Designing a Minibinder for Competence Protein ComFB

An arginine projects from a helix of competence protein ComFB, from Gemmatimonadota, at one side of a mostly helical site that mixes charged and nonpolar side chains. This protein, or possibly one domain of it, is the target of a 90-residue minibinder. All structures and binding effects described here are computational predictions, not laboratory measurements.

Target sequence: MKNVIELIVVQEYERLLPAVSDFCGCDLCREDVLVYALNRLTPQYVTQPTGEILTGVAMQGDQAHADVAVVLLDGFRRVRANPRPGHESRK

Starting binder sequence: GSQQEEEARRRLTELIIEKFERFEKTAKKALKRAKKKGASKKKIKKVKKFYKNFSKFTKKQKKRFKKNPATLEEAEKDLRFFKSFRKIIQ

Predicted starting complex, target first:
């Protein structure tokens, strides 16, 4: 069983990362943004896909990416404004 | 801002417009399916009005951000507004 939201969050984080100026991008900041987003999204689980399920998952993926993007952008803003102490040392 | 900030804002704009355009495509398909399945005239009219309004929204944001690429805050606001459109189709 896979949590579709976790897969989408990581994918969207990587896509958005270069589009967010002045963001550290270190492991601590990454973790904080991902955790922020995951805690604000409802987990969605999917069984192994079949032909019909694959079509439905693709359509859900399109809509879910926008929902995830909203929460990630908020997370990027918050973490950029108040990064975890010591995040610079992980460079 | 800096040139690095402007480039990041241009990339952000491209990403959010891509999401709007993908959803516009999905809405158009939903309208075609509703017509083909013989959905009620009331439902078809509602979906058609939604598609038209969303298409206008997308065009407006593309024009707005061509002059001044989206900030992080502006992108979040647009995506939150975009999120509310999803409920109408369901």
């Amino acid at each position: 069983m896979k949590n579709v939201i976790e897969l989408i969050v990581v994918q969207e984080y990587e896509r958005l990362l270069p589009a967010v100026s002045d963001f550290c991008g270190c492991d601590l900041c990454r973790e904080d943004v991902l955790v922020y987003a995951l805690n604000r999204l409802t987990p969605q689980y999917v069984t192994q896909p079949t032909g019909e399920i694959l079509t439905g998952v693709a359509m859900q993926g399109d809509q879910a990416h926008a929902d995830v993007a909203v929460v990630l952008l908020d997370g990027f803003r918050r973490v950029r404004a108040n990064p975890r102490p010591g995040h610079e040392s992980r460079k | 801002g800096s040139q690095q900030e402007e480039e990041a804002r241009r990339r952000l704009t491209e990403l959010i417009i891509e999401k709007f355009e993908r959803f516009e495509k999905t809405a158009k398909k939903a309208l075609k399916r509703a017509k083909k399945k013989g959905a009620s005239k009331k439902k078809i009219k509602k979906v058609k009005k939604f598609y038209k309004n969303f298409s206008k929204f997308t065009k407006k944001q593309k024009k707005r951000f061509k002059k001044n690429p989206a900030t992080l805050e502006e992108a979040e606001k647009d995506l939150r507004f975009f999120k509310s459109f999803r409920k109408i189709i369901q």

The arginine is target Arg15. In the starting model, binder helix 1 runs past it and the nearby Ala19, while binder helix 3 follows the target from Gln63 to Arg77. Every mutation is made in the binder, and each design is compared with the baseline, the best sequence up to that point.

1. The mutation p.Lys19Leu is predicted to destabilize the complex severely. In helix 1, binder Lys19 forms a salt bridge with target Glu12 and rests against Ala69, although it also lies near the like charge of target Arg15. Leucine yields no reliable binding arrangement. Losing the salt bridge probably costs more than relieving the repulsion gains.

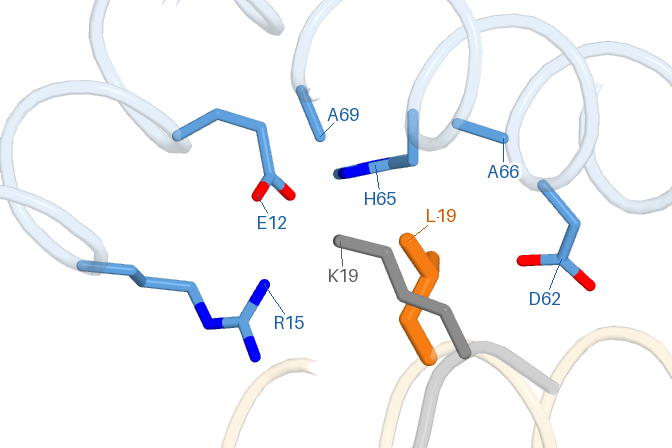
The site of p.Lys19Leu near target Glu12, Arg15 and Ala69, with the old side chain gray, the new one orange and target residues blue. The close-ups each come from a single predicted structure, whose polar contacts are dashed; the text follows the consensus of the predictions, so the two can differ.

2. Together, p.Leu12Phe, p.Arg22Gln and p.Leu79Phe come out far behind in the prediction. Binder Leu12 originally meets target Ala19, Leu79 meets target Ala69 and Val70, and Arg22 sits near target Arg15. The variant cannot be placed with confidence. Aromatic rings may crowd these close nonpolar contacts, but no single mutation can be blamed.

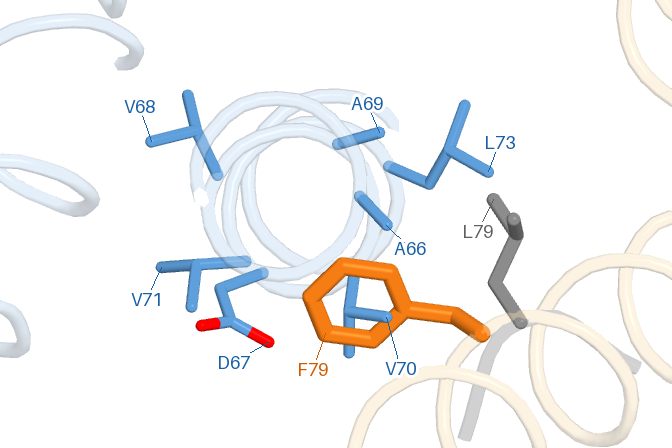
The mutation p.Leu79Phe, laid onto the earlier pose, near target Ala69, Val70 and Leu73.

3. The mutation p.Arg33Met is predicted to stabilize the complex, and this design becomes the baseline. Neither side chain at this helix 1 position makes steady contact with the target. Elsewhere, binder Ile89 comes to rest on target Met59. Any benefit appears indirect, and the contacts do not reveal its cause.

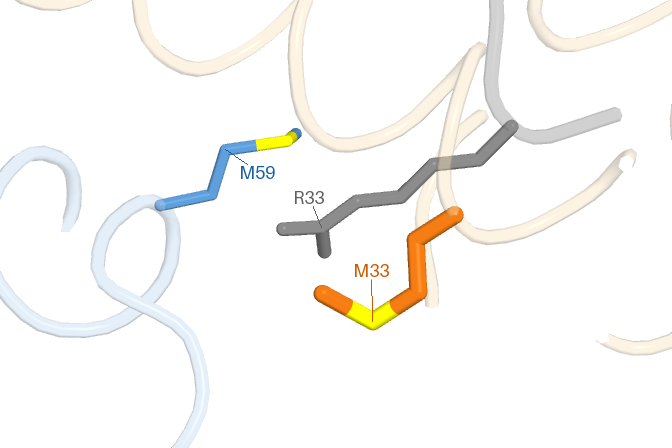
The site of p.Arg33Met, shown with target Met59.

4. Combining p.Leu72Val, p.Glu73Phe and p.Phe85Tyr, all in helix 3, is predicted to be strongly deleterious. In the baseline, binder Leu72 lies against target Val20 and Arg77, while Glu73 and Phe85 only graze target Arg77 and Gln63, respectively. No dependable complex emerges. Shortening the leucine and removing an acid near an arginine are both plausible costs.

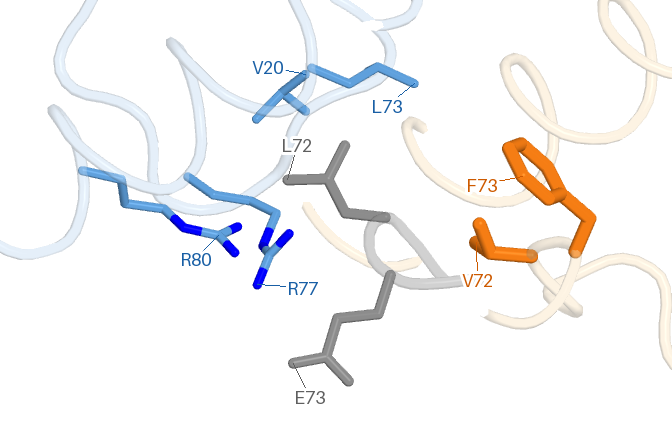
The mutations p.Leu72Val and p.Glu73Phe, laid onto the earlier pose, with target Val20, Leu73 and Arg77.

5. A design carrying p.Arg11Gln, p.Lys19Arg and p.Arg80Lys falls far behind in the prediction, with no trustworthy placement on the target. Binder Arg11 had contacted target Pro18 and Ala19, Lys19 had paired with target Glu12, and binder Arg80 had leaned on target Val70. Arginine keeps the charge at position 19 but may fit poorly beside target Arg15; the accompanying mutations leave this uncertain.

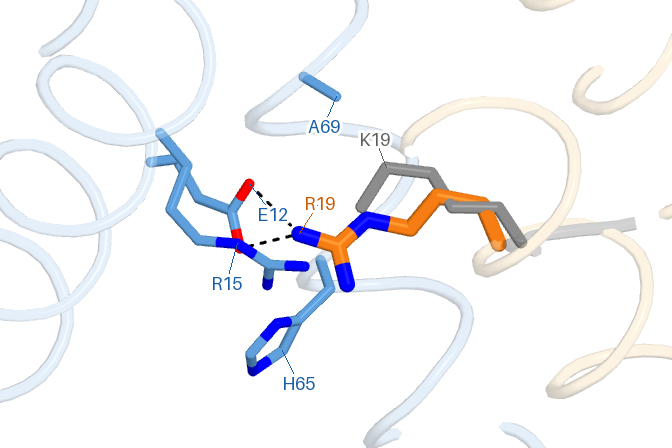
The site of p.Lys19Arg, with target Glu12, Arg15, His65 and Ala69.

6. The mutation p.Leu15Val is predicted to be neutral, so the baseline stands. In helix 1, binder Leu15 nestles against target Arg15 and Leu16, which the shorter valine scarcely reaches. Close packing here seems dispensable when the replacement is a smaller nonpolar residue.

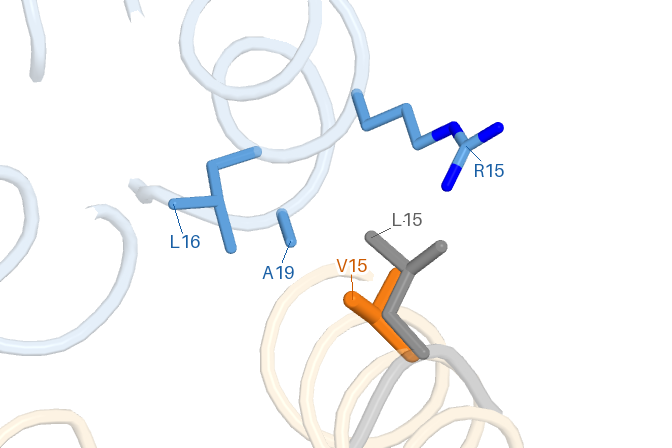
The mutation p.Leu15Val beside target Arg15, Leu16 and Ala19.

7. With p.Leu72Asn, p.Glu76Ala and p.Phe82Tyr, the complex is predicted to be greatly destabilized, and its arrangement becomes uncertain. Binder Leu72 had covered target Val20 and Arg77, and Phe82 had met target Ala66. Binder Glu76 had touched target Leu73 and formed a salt bridge with Arg77, despite the nearby acid Asp74. Adding polarity at nonpolar contacts and deleting the salt bridge could each contribute.

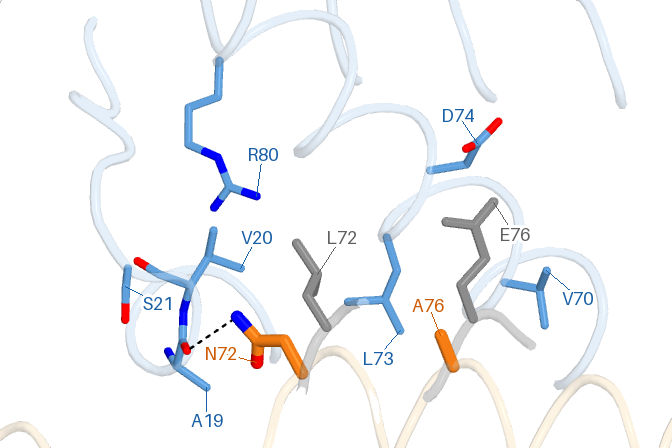
The mutations p.Leu72Asn and p.Glu76Ala, with target Val20, Leu73 and Asp74.

8. The prediction puts p.Arg22His behind the baseline. In the baseline model, binder Arg22 forms a salt bridge with target Asp62; histidine, shorter and usually uncharged, makes a hydrogen bond instead. Binder Phe23 also loses target Gln63, while Glu73 gains contact with target Arg77. The weaker electrostatic pairing is a likely reason for the decline.

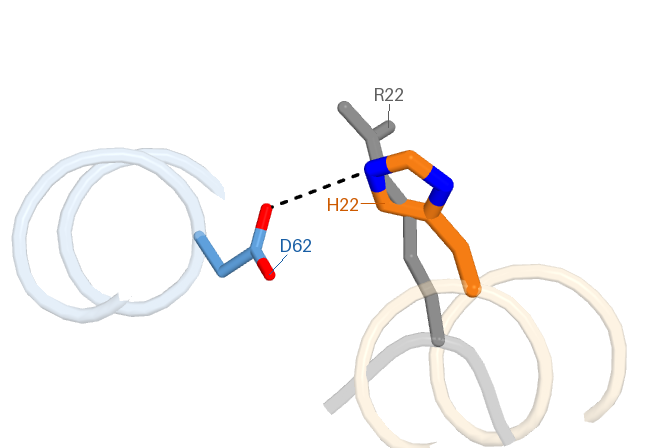
The mutation p.Arg22His opposite target Asp62.

9. The combination of p.Ala30Phe, p.Glu73Asp and p.Arg86Phe is predicted to be beneficial and becomes the baseline. Where binder Ala30 only brushed target Met59, phenylalanine covers both Thr55 and Met59. Binder Asp73 forms a salt bridge with target Arg77, which glutamate hardly reached. Binder Phe86 gives up the arginine's salt bridge with target Asp67, keeps Gln63 and adds Asp62. Elsewhere, binder Lys83 gains target Ala66 and Gln90 hydrogen bonds to target Gln63, which binder Phe23 leaves. Greater surface burial and the new charge pair may share the credit.

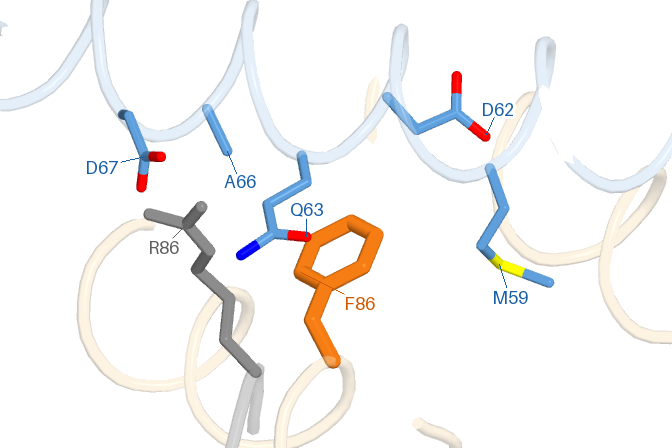
The mutation p.Arg86Phe among target Asp62, Gln63, Ala66 and Asp67.

10. Changing the same positions with p.Phe30Met, p.Asp73His and p.Phe86Leu is predicted to destabilize the complex. Binder Met30 retains target Thr55 and Met59, but His73 loses the salt bridge with target Arg77, and Leu86 keeps target Gln63 without Asp62. Binder Thr26 also parts from target Met59. The result is consistent with a preference for the acid and the aromatic rings, without separating their effects.

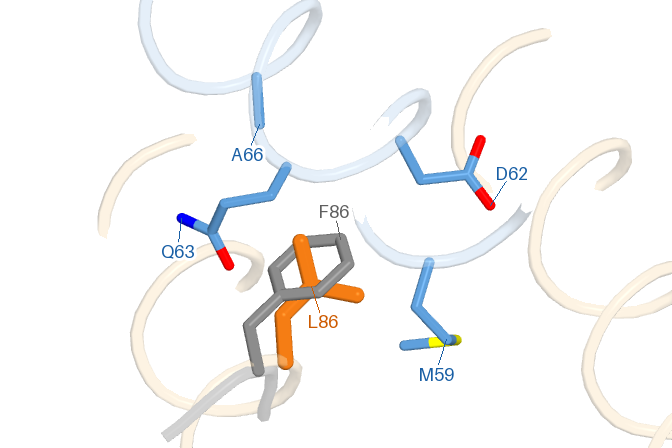
The mutation p.Phe86Leu near target Met59, Asp62, Gln63 and Ala66.

11. On its own, p.Leu72Ile is predicted to be neutral and is not carried forward. Isoleucine meets target Val20 and Leu73 just as leucine does, although the distant hydrogen bond from binder Gln90 to target Gln63 disappears. This patch apparently accepts either branching pattern in a nonpolar side chain of this size.

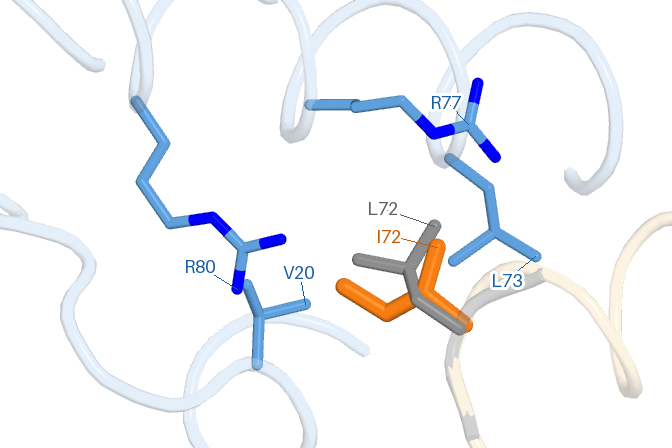
The mutation p.Leu72Ile, with target Val20, Leu73, Arg77 and Arg80.

12. The helix 1 mutations p.Arg22Lys, p.Thr26Asn and p.Ala27Thr come out ahead in the prediction and enter the baseline. Binder Lys22, like the arginine in the preceding baseline, only skims target Asp62. Binder Asn26 preserves threonine's hydrogen bond to that aspartate and its contact with target Ala58, but releases Met59, which binder Thr27 now lightly touches. Meanwhile binder Phe30 gains target Gly56, Lys83 gains target Val70, and Phe86 gains target Ala66. The improvement may reflect closer seating of both helices more than any one new side chain.

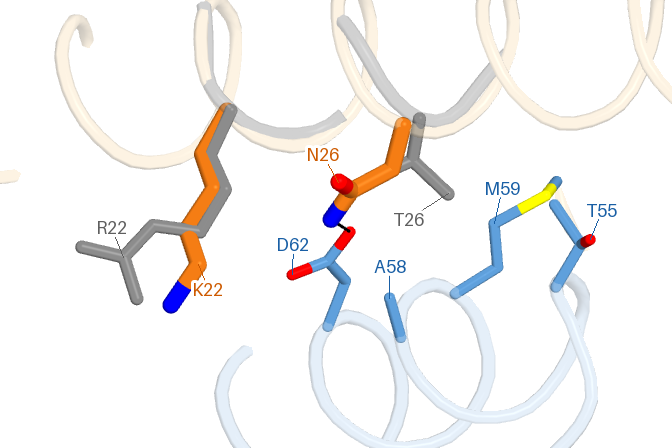
The mutations p.Thr26Asn and p.Arg22Lys, with target Thr55, Ala58, Met59 and Asp62.

13. Introducing p.Phe50Leu, p.Gln61Asn and p.Arg80Lys is predicted to be neutral, leaving the baseline in place. Positions 50 and 61 of binder helix 2 start without steady target contacts, and only Leu50 gains a faint one, with target Met59. Binder Lys80 rests on target Val70 as arginine did, presumably through its hydrocarbon stem. Binder Phe23 trades target Met59 for Ala66, while Asn26 and Phe82 lose target Ala58 and Ala66, respectively. This tolerance of Lys80 points toward the other mutations in design 5.

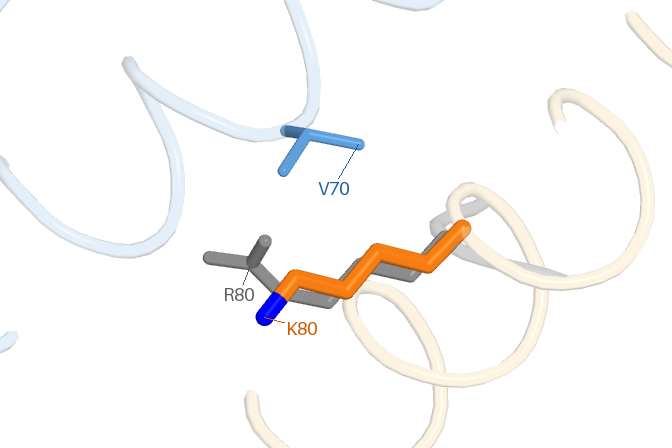
The mutation p.Arg80Lys beside target Val70.

14. The set p.Lys22Glu, p.Phe23Lys and p.Glu74Asp is predicted to be highly deleterious. Binder Glu22 brings an acid against target Asp62. Binder Lys23 gains a salt bridge with that aspartate and a hydrogen bond to target Gln63, but gives up phenylalanine's contact with Met59. Binder position 74 stays clear of the target. Binder Phe30 also loses target Thr55 and Gly56, and Leu72 loses target Leu73. The new polar bonds apparently cannot offset lost packing and possible charge repulsion.

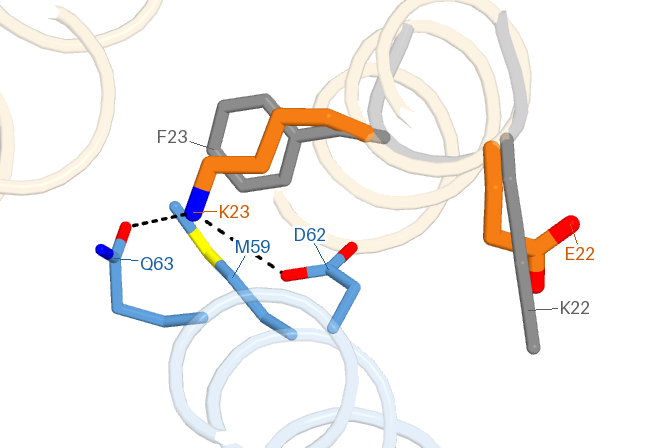
The mutations p.Phe23Lys and p.Lys22Glu, with target Met59, Asp62 and Gln63.

15. The single mutation p.Leu15Glu is predicted to destabilize the complex markedly. Glutamate forms a salt bridge with target Arg15 in place of leucine's packing against Arg15 and Leu16, and the binder shifts. Binder Ala8 moves from target Ser21 to Pro18, Leu12 moves from target Ala19 to Leu16, and Arg9 replaces Arg11 against target Ala19. Since valine is tolerated, the likely problem is a charge in a partly nonpolar setting, accommodated only by displacing helix 1.

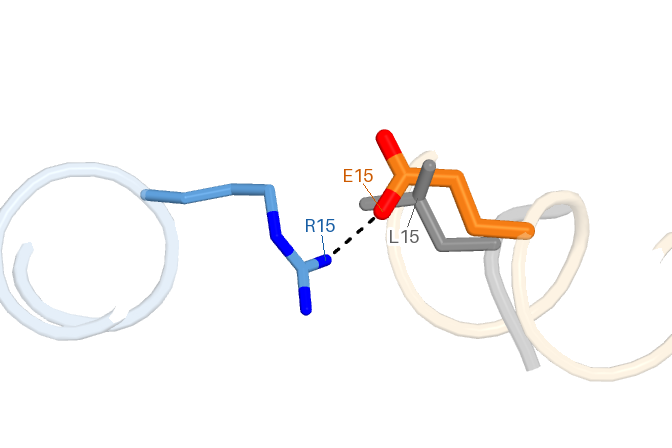
The mutation p.Leu15Glu beside target Arg15, with the old binder laid onto the new pose.

16. The design with p.Leu12Phe, p.Leu72Trp and p.Ala75Ile comes out far behind in the prediction and has no credible binding geometry. Binder Leu12 had met target Ala19, Leu72 had fitted against target Val20, Leu73 and Arg77, and Ala75 had just reached target Leu73. Every replacement is larger, so crowding is a reasonable inference, though its location is unresolved.

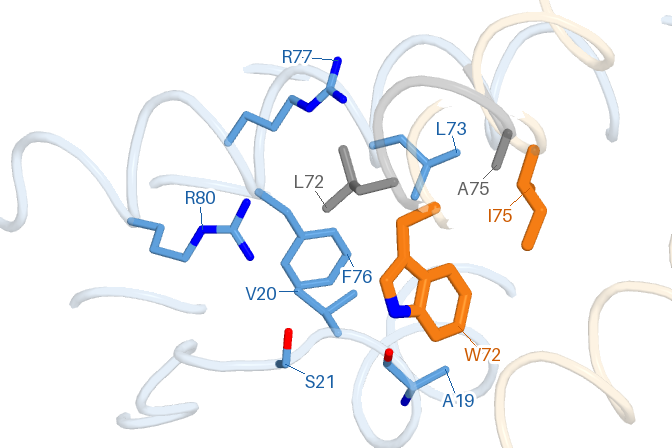
The mutations p.Leu72Trp and p.Ala75Ile, with target Val20, Leu73, Phe76 and Arg77.

17. Taken together, p.Glu18Lys, p.Arg80Asn and p.Gln90Lys are predicted to be deleterious. Reversing the charge at binder position 18 removes its salt bridge with target Arg15. Binder Asn80 still meets target Val70, while the terminal Lys90 loses a marginal contact with target Gln63. Elsewhere, binder Leu79 gains target Val70, but Phe30 and Phe86 lose target Gly56 and Ala66, respectively. The broken salt bridge is the clearest suspect, although it is not tested alone.

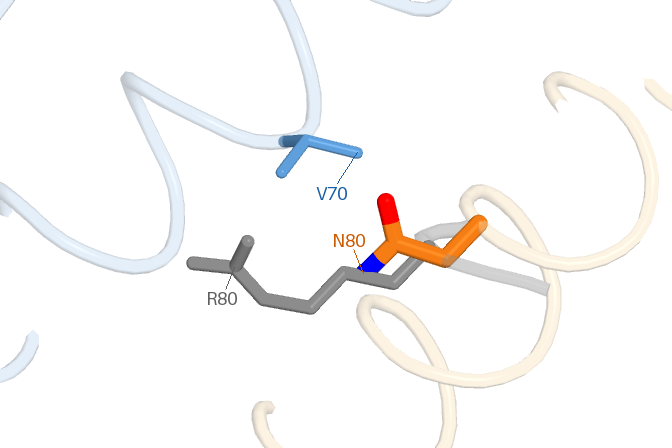
The mutation p.Arg80Asn beside target Val70.

18. Applied to the current baseline, p.Leu15Val is again predicted to be neutral and is not kept. Valine loosens leucine's contacts with target Arg15 and Leu16, while binder Leu79 picks up target Val70. The agreement with design 6 suggests that nonpolar character matters more here than reach.

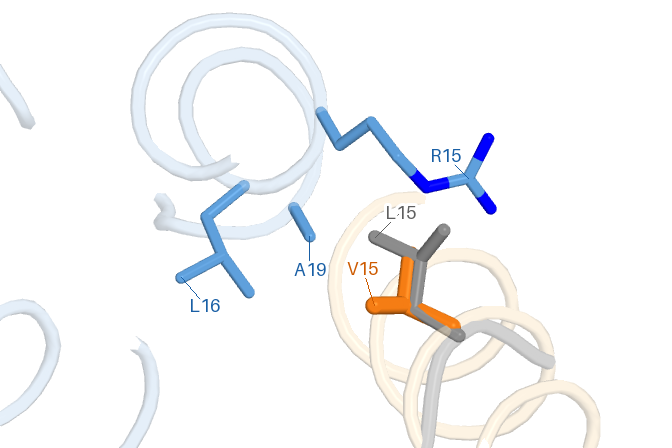
The mutation p.Leu15Val, with target Arg15, Leu16 and Ala19.

19. The mutations p.Arg11Gln, p.Asn26Asp and p.Arg80Pro are predicted to destabilize the complex greatly, leaving no well-defined placement. Binder Arg11 had touched target Ala19, Asn26 had met target Ala58 and hydrogen bonded to Asp62, and binder Arg80 had rested on target Val70. Aspartate would set like charges together, and proline could distort helix 3. The change at position 11, shared with design 5, may also contribute.

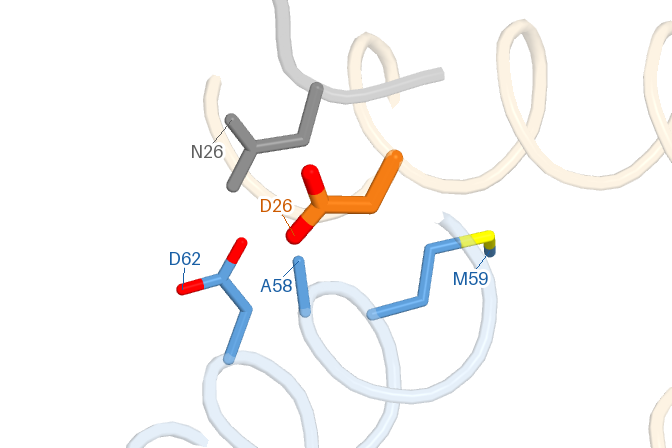
The site of p.Asn26Asp, with target Ala58, Met59 and Asp62.

The best sequence overall is design 12, which carries p.Arg22Lys, p.Thr26Asn, p.Ala27Thr, p.Ala30Phe, p.Arg33Met, p.Glu73Asp and p.Arg86Phe. It comes out far ahead of the starting binder in the prediction, with a confidently modelled interface.

Final binder sequence: GSQQEEEARRRLTELIIEKFEKFEKNTKKFLKMAKKKGASKKKIKKVKKFYKNFSKFTKKQKKRFKKNPATLDEAEKDLRFFKSFFKIIQ

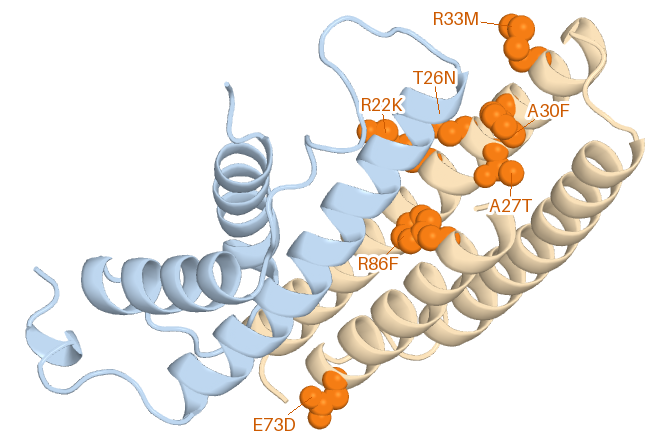
The whole final complex, with the target pale blue, the binder pale orange and side chains that differ from the start shown as orange spheres.

The predictions favor a binder that lays nonpolar side chains along the target's helices and flanks them with matched charges. Aromatic rings at binder positions 23 and 30 cover the region around target Met59, and those at 82 and 86 meet target Ala66. Medium-sized aliphatic residues suit binder position 12 against target Ala19, position 79 against target Ala69, and position 72, where leucine or isoleucine fits target Val20 and Leu73. Binder position 15 accepts leucine or valine, and position 80 arginine or lysine.

Among polar contacts, the models favor binder Lys19 opposite target Glu12, Glu18 opposite target Arg15, Asp73 and Glu76 opposite target Arg77, and Lys83 opposite target Asp67. Target Asp62 is best matched by a basic residue at binder position 22 and an uncharged hydrogen-bond donor at 26.

The predictions disfavor leucine at binder position 19, histidine at 22 and glutamate at 15. Less certainly, because the evidence comes from combined mutations, they also argue against acids facing target Asp62, bulky rings at binder positions 12, 72 and 79, and proline within helix 3. For this target, a new salt bridge is unlikely to improve predicted binding if it displaces the surrounding nonpolar packing.